# Mutating a minibinder against a DUF2087 protein

The target was a DUF2087 domain-containing protein from Actinomycetes.

Target sequence: MSDQRVLANFLTADGRLHTIPAKRAKLLVVLDHLAQSFEPGVHYPEAEVNEILTRFHPDYAALRRYLVESLFLTRENGSYWRSGGTVTDGAAADGTEAYGAADA

Starting binder sequence: MSLEEQLRNVIKRMDKESDGKKGVLYVDGDKVKLKFFKNSPEGYKLVREIAKKVGKAVLLPDMKGASKEMRKKAIEVAIDLYERKLKEEQ

Backbone model:
Amino acid sequence: MSDQRVLANFLTADGRLHTIPAKRAKLLVVLDHLAQSFEPGVHYPEAEVNEILTRFHPDYAALRRYLVESLFLTRENGSYWRSGGTVTDGAAADGTEAYGAADA
Amino acid sequence: MSLEEQLRNVIKRMDKESDGKKGVLYVDGDKVKLKFFKNSPEGYKLVREIAKKVGKAVLLPDMKGASKEMRKKAIEVAIDLYERKLKEEQ
């Protein structure tokens, strides 16, 4: 419940960030939310990470740094992947019982 | 045993026993559990199935080759995320 209220305070109706939270507890809630845009097990080039993050806030470089520093993403050789954060019951994944990036 | 103590024990075992696999933490009843999975689409499907069954799971960062400081940070982040998820489910 409080995570949803934190998100409601920092996100617009269209899902963009008003501001980046300064306090660690609220920041982690927001970062975990952003991390949901990255599919676990998928590697992203930096340009794609930047494109995804800029949808939330123009300071994508700060968001990317925070995600790595808080261990939601791992970076190696210019490639990023989802390495932390929560995984929920898959409601947002629309019952993706079918496998993979190429949905059947 | 306290939640923090359970998490420290689990992460200590992950560091020794992962054999290059990734870890996922979840709560089943009143017990914190650790499951290792292959860093592959099949492994992440298993993680999603666990999350579907228990509501939420927390991915653990890779510990292989991690510095002492990185391991401490990873434990702290996992505790923070896990404790908030438990409190919200009550």

Binding was never measured, and every structure and outcome described here is a computational prediction.

## Round 1: K52→H/K73→Y

Introduced into the binder, K52→H/K73→Y greatly improved predicted affinity and became the baseline. On binder helix 3, K73 had reached the target's E69 backbone and L71. In a shifted pose, the tyrosine lay against target L28, D32 and F72 and hydrogen-bonded to D32, suiting a hydrophobic patch with an acidic edge. On helix 2, H52 hydrogen-bonded to target D89, which the lysine had only grazed. Binder E69 also gained a salt bridge to target R24. Neither mutation could be credited separately here.

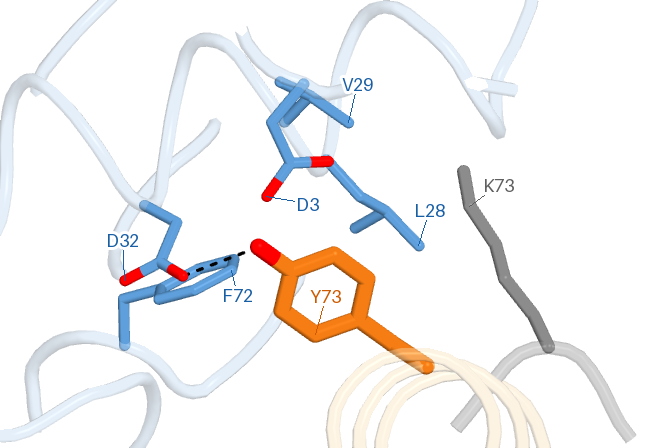
K73→Y, with the old binder overlaid on the new pose: old side chain gray, new one orange, and target D3, L28, V29, D32 and F72 blue. Each close-up shows one of several predicted models, with close polar atoms joined by dashes; the description keeps to bonds found in a majority of the models.

## Round 2: A57→T/E69→R

The A57→T/E69→R variant was predicted to bind far more weakly than the baseline. On binder strand 3, T57 kept the backbone pairing with target V87, but R69 on helix 3 lost the glutamate's hold on target R24 and L28, and the pose moved. Repulsion between arginines was a plausible cause, though not isolated.

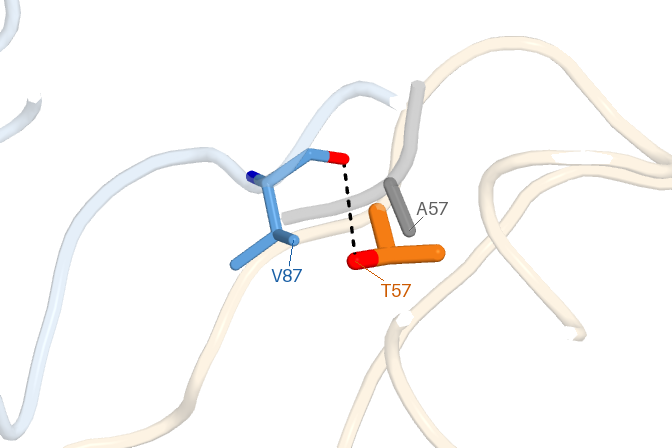
A57→T beside target V87.

## Round 3: A66→E/V77→L

A66→E/V77→L sharply lowered computed affinity. The binder's loop residue A66 had brushed target L71, and V77 on helix 3 had rested against target T86. Neither replacement kept a lasting contact, and binder V58 came away from target G85.

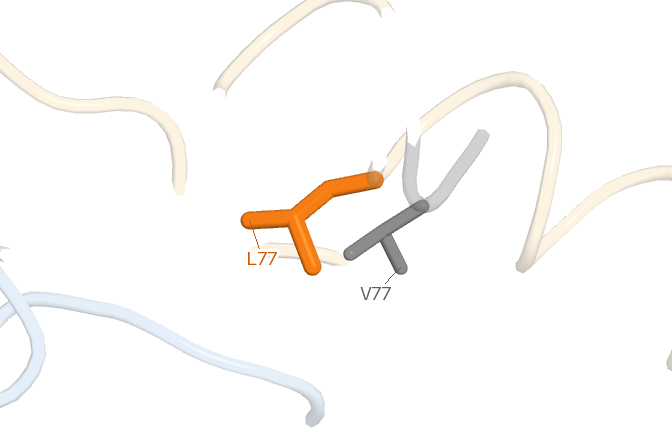
V77→L, with the old binder overlaid on the new pose and no target residue near enough to draw.

## Round 4: V47→L

The predicted consequence of V47→L for complex formation was a gain, and it joined the baseline. From binder helix 2, valine had touched only target V87, whereas leucine also reached P40. The longer side chain probably filled the space between these nonpolar residues better.

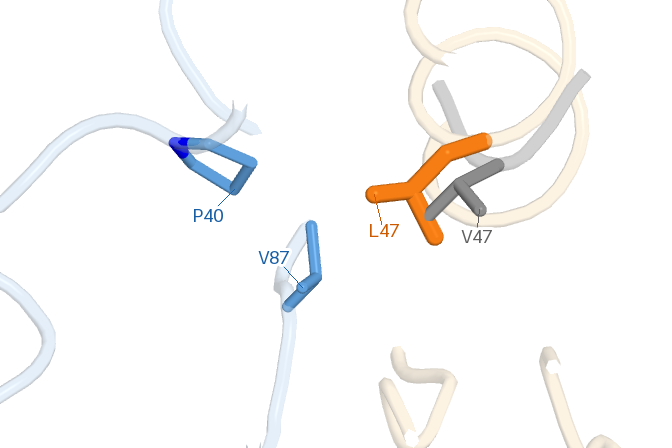
V47→L with target P40 and V87.

## Round 5: H52→K/A66→E

H52→K/A66→E seemed to hurt modelled binding badly. Binder K52 stayed against target D89 without the histidine's hydrogen bond, and E66 gave up the alanine's faint contact with target L71. Binder V58 and E69 also left target G85 and L28, respectively. This pair alone could not show which loss mattered.

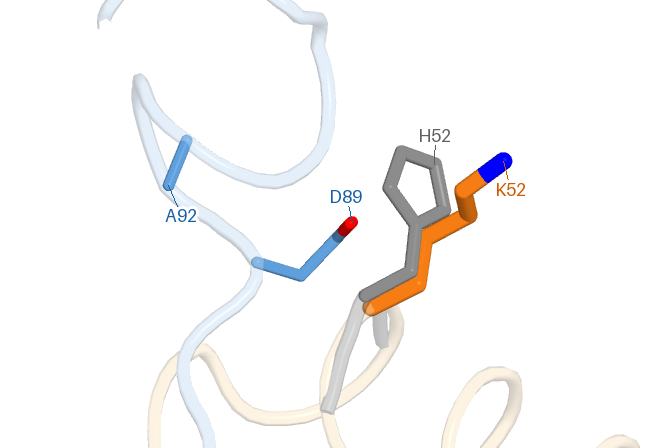
H52→K with target D89 and A92.

## Round 6: Y44→H/E69→N

With Y44→H/E69→N in the binder, predicted affinity was compromised. On helix 2, histidine covered target P40 and G41 as tyrosine had. Binder N69 still touched target R24 but lost the salt bridge, along with the contacts to target L28 and S70, making the missing glutamate the likelier explanation.

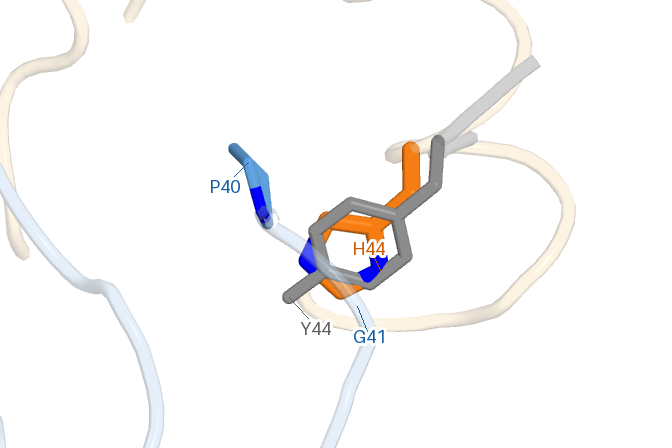
Y44→H with target P40 and G41.

## Round 7: L59→K

Computed binding of the L59→K variant was far weaker than the baseline's. On binder strand 3, leucine had lain over target S83 and G84 while its backbone paired with G85. The variant could not be placed reliably, perhaps because a charge is costly to bury where the two backbones meet.

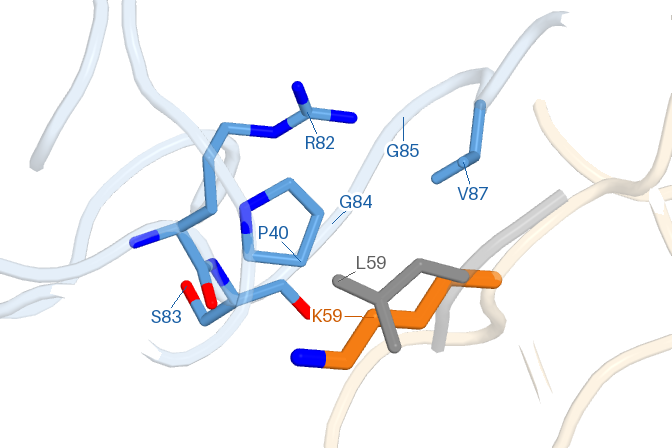
L59→K overlaid on the earlier pose, with target P40, R82 to G85, and V87.

## Round 8: H52→R/L59→I

H52→R/L59→I cut predicted affinity steeply. Binder R52 only skimmed target D89, losing the hydrogen bond. I59 kept the leucine's contacts and added target V87, but the bridge from binder E69 to target R24 broke. Even a conservative branched substitution may have disturbed the strand, although the arginine could have been responsible.

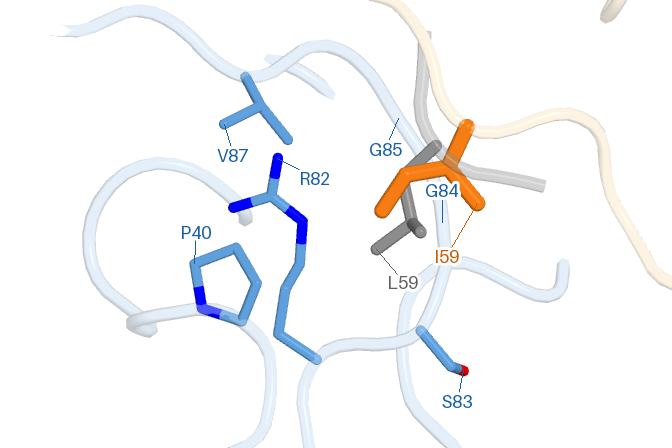
L59→I with target P40, R82 to G85, and V87.

## Round 9: H52→K

H52→K alone made essentially no difference to predicted complex formation, and the baseline kept H52. Lysine touched target D89 without hydrogen-bonding, while binder R84 gained a salt bridge to target D3. The histidine's bond therefore looked dispensable, pointing to binder Y73 for the gain in round 1. The comparison also implicated A66→E in round 5, at least alongside K52.

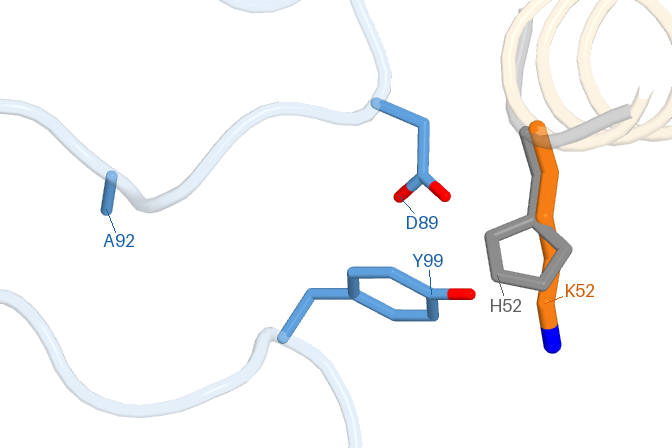
H52→K with target D89, A92 and Y99.

## Round 10: A57→G/M70→Q

A57→G/M70→Q appeared to weaken modelled binding. Binder G57 still paired with the backbone of target V87. On helix 3, M70 had leaned on target F72 and G84, whereas glutamine turned to target S70 and L71. Lost hydrophobic contact or a more flexible strand could each have contributed.

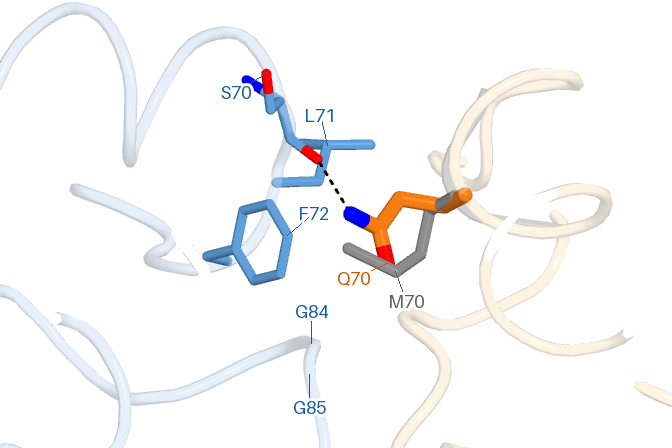
M70→Q with target S70, L71, F72, G84 and G85.

## Round 11: L60→K/E69→D

Introducing L60→K/E69→D severely compromised predicted affinity. L60 on binder strand 3 had scarcely met target S83, while E69 had engaged target R24, L28 and S70. Aspartate keeps the charge with less reach, but without a trustworthy model of the complex, the cause stayed unresolved.

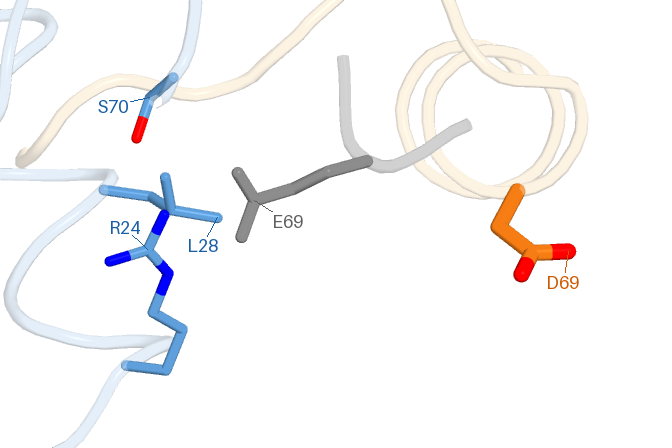
E69→D overlaid on the earlier pose, with target R24, L28 and S70.

## Round 12: H52→L/V77→S

The H52→L/V77→S variant was expected to bind much more weakly than the baseline. Binder L52 touched target D89 but could not hydrogen-bond through its side chain. S77 left target T86 for glancing contacts with L28 and S70, and the pose shifted. Given round 9, the lost valine was the stronger suspect.

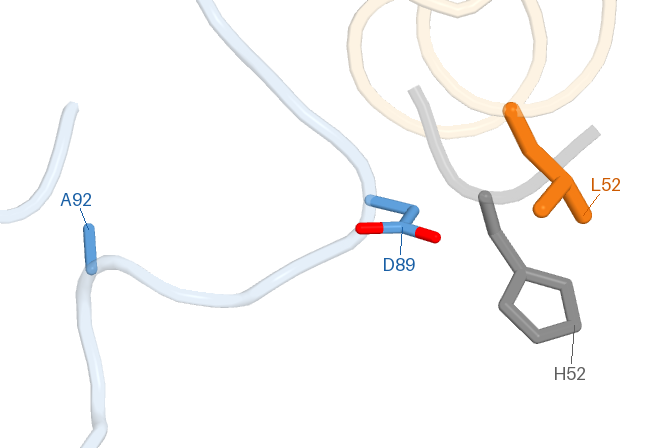
H52→L with target D89 and A92.

## Round 13: Y44→R/M70→Y

Y44→R/M70→Y greatly lowered computed affinity. Both positions kept their partners, with binder R44 adding salt bridges to target E39 and D103, and Y70 a hydrogen bond to the target's G85 backbone. However, binder L47, V58 and E69 lost touch with target V87, G85 and L28, respectively. The new polar bonds apparently did not repay that lost packing.

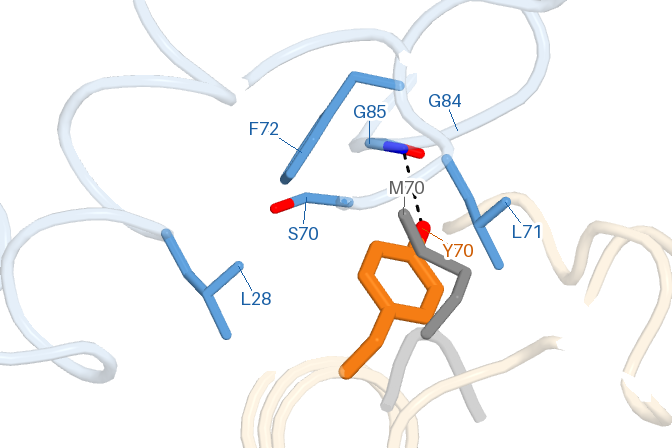
M70→Y with target L28, S70 to F72, G84 and G85.

## Round 14: A51→K/V77→A

For A51→K/V77→A, the predicted consequence was a large loss of binding. On binder helix 2, K51 kept the alanine's contact with target V87 and bridged to E39, but binder L47 lost that same valine. A77 hardly reached target T86. Crowding at the first site and a gap at the second were both plausible.

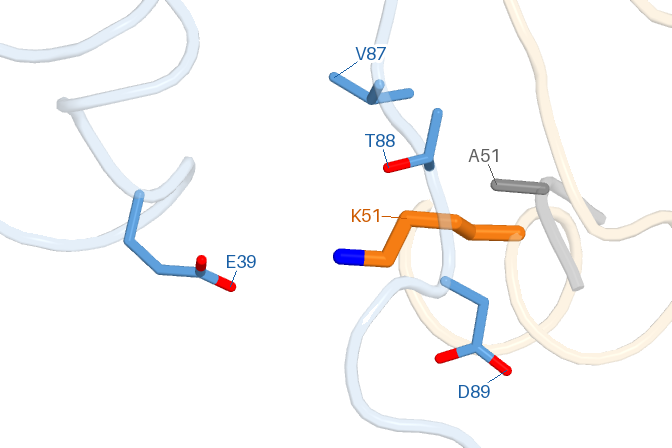
A51→K with target E39, V87, T88 and D89.

## Round 15: Y73→F

Y73→F looked very damaging to modelled binding. The binder's ring still met target L28 and F72, but both its hydrogen bond and its packing with D32 disappeared. Since only the hydroxyl had been removed, this was the clearest evidence that the bond to target D32 helped anchor helix 3.

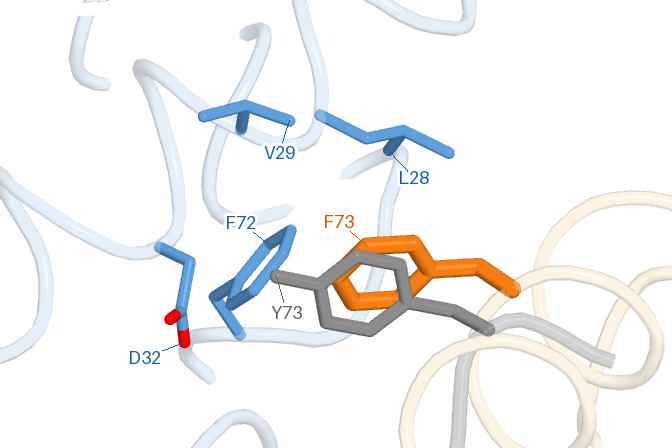
Y73→F with target L28, V29, D32 and F72.

## Round 16: M70→F/Y73→R

Built into the binder, M70→F/Y73→R left predicted affinity much reduced. F70 retained the methionine's contacts, while R73 formed salt bridges to target D3 and D32 but abandoned F72. Binder E69 also lost its bridge to target R24. Complementary charge seemed a poor substitute for tyrosine, although F70 may have contributed.

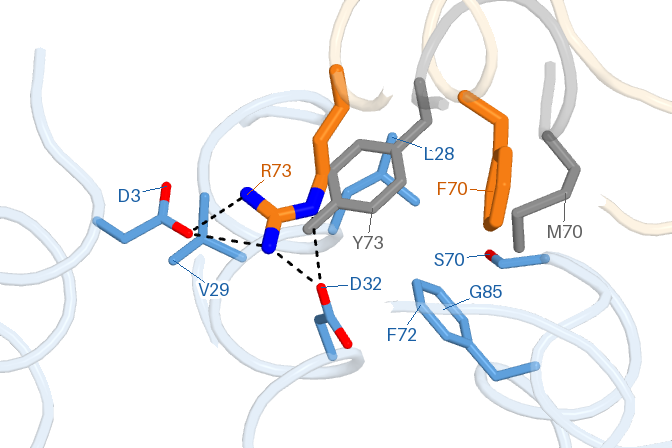
M70→F/Y73→R with target D3, L28, V29, D32, S70, F72 and G85.

## Round 17: H52→F/V77→S

Predicted binding of the H52→F/V77→S variant fell far below the baseline's. Binder F52 only grazed target D89, and S77 traded target T86 for L28 and a hydrogen bond to R24. The pose moved, and binder E69 lost both of those partners. As in round 12, removing the valine may have unsettled helix 3.

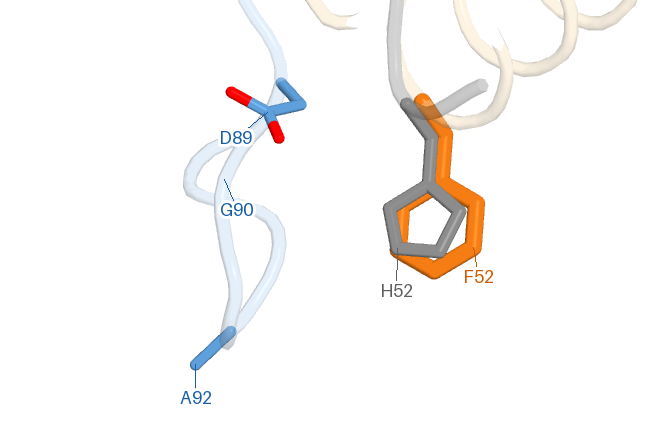
H52→F with target D89, G90 and A92.

## Round 18: H52→Y/K56→G

H52→Y/K56→G drove computed affinity sharply down. Binder H52 had bonded to target D89, and K56 on strand 3 had lain along target T86 and T88. Glycine may have loosened the strand, but the variant's placement was too uncertain to interpret.

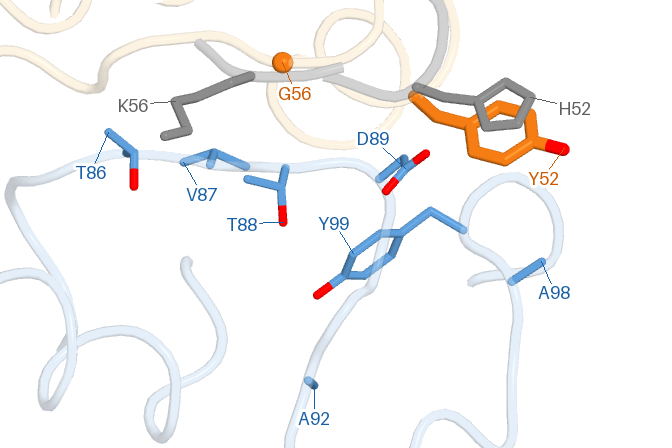
H52→Y/K56→G with target T86 to D89, A92, A98 and Y99.

## Round 19: L46→F/A66→E

L46→F/A66→E brought a predicted gain in complex formation and became the baseline. The contacts did not explain it: position 46 on binder helix 2 had no persistent target partner before or after, and E66 brushed target L71 as alanine had. Since A66→E had appeared in much poorer variants, F46 may have helped through the binder's own fold, but it was never tested alone.

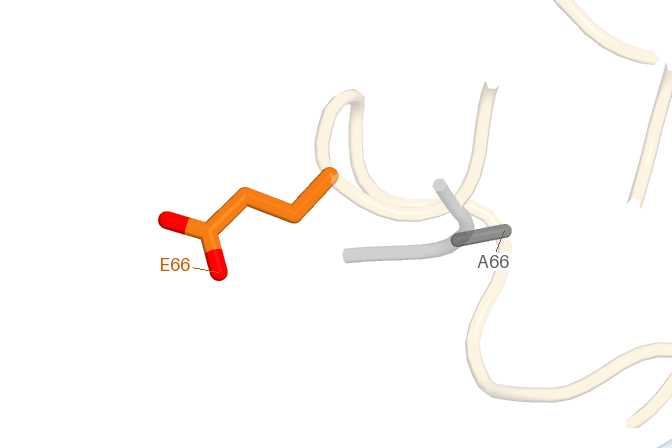
A66→E, with the old binder overlaid on the new pose and no target residue near enough to draw.

## The final design: L46→F/V47→L/K52→H/A66→E/K73→Y

The round 19 variant was the best overall, with a confidently modelled interface and far better predicted binding than the start.

Final sequence: MSLEEQLRNVIKRMDKESDGKKGVLYVDGDKVKLKFFKNSPEGYKFLREIAHKVGKAVLLPDMKGESKEMRKYAIEVAIDLYERKLKEEQ

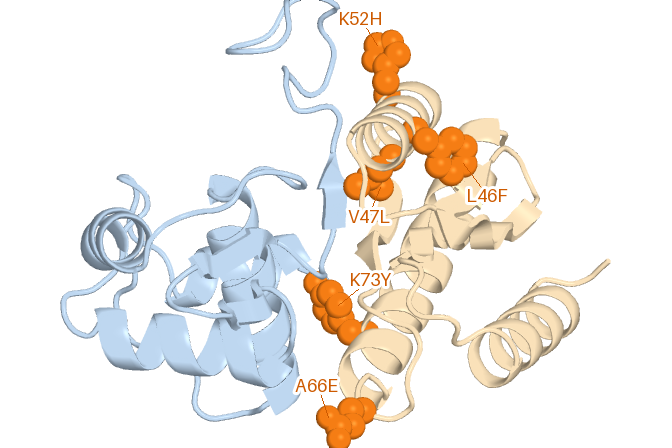
The final complex, with the target pale blue, the binder pale orange and side chains that differ from the start as orange spheres.

## What this target wants from a binder

The predictions favored a binder whose backbone at G55, A57 and L59 paired with target D89, V87 and G85, respectively. Leucine suited binder position 59, where lysine was very costly, and position 47, where it spanned target P40 and V87. Binder V58 lost contact with target G85 in most poorer variants, perhaps a sign of a badly seated strand.

On binder helix 3, they most clearly favored Y73, with its ring against target L28 and F72 and its hydroxyl on D32. Less directly, paired mutations supported glutamate at binder position 69 facing target R24, methionine at 70 against target F72, and valine at 77 against target T86. Binder position 52 accepted histidine or lysine.

The predictions argued against losing the Y73 hydroxyl or charging position 59 and, more tentatively, against glycine in strand 3 or replacing E69 or V77. Extra salt bridges did not rescue variants that gave up existing packing.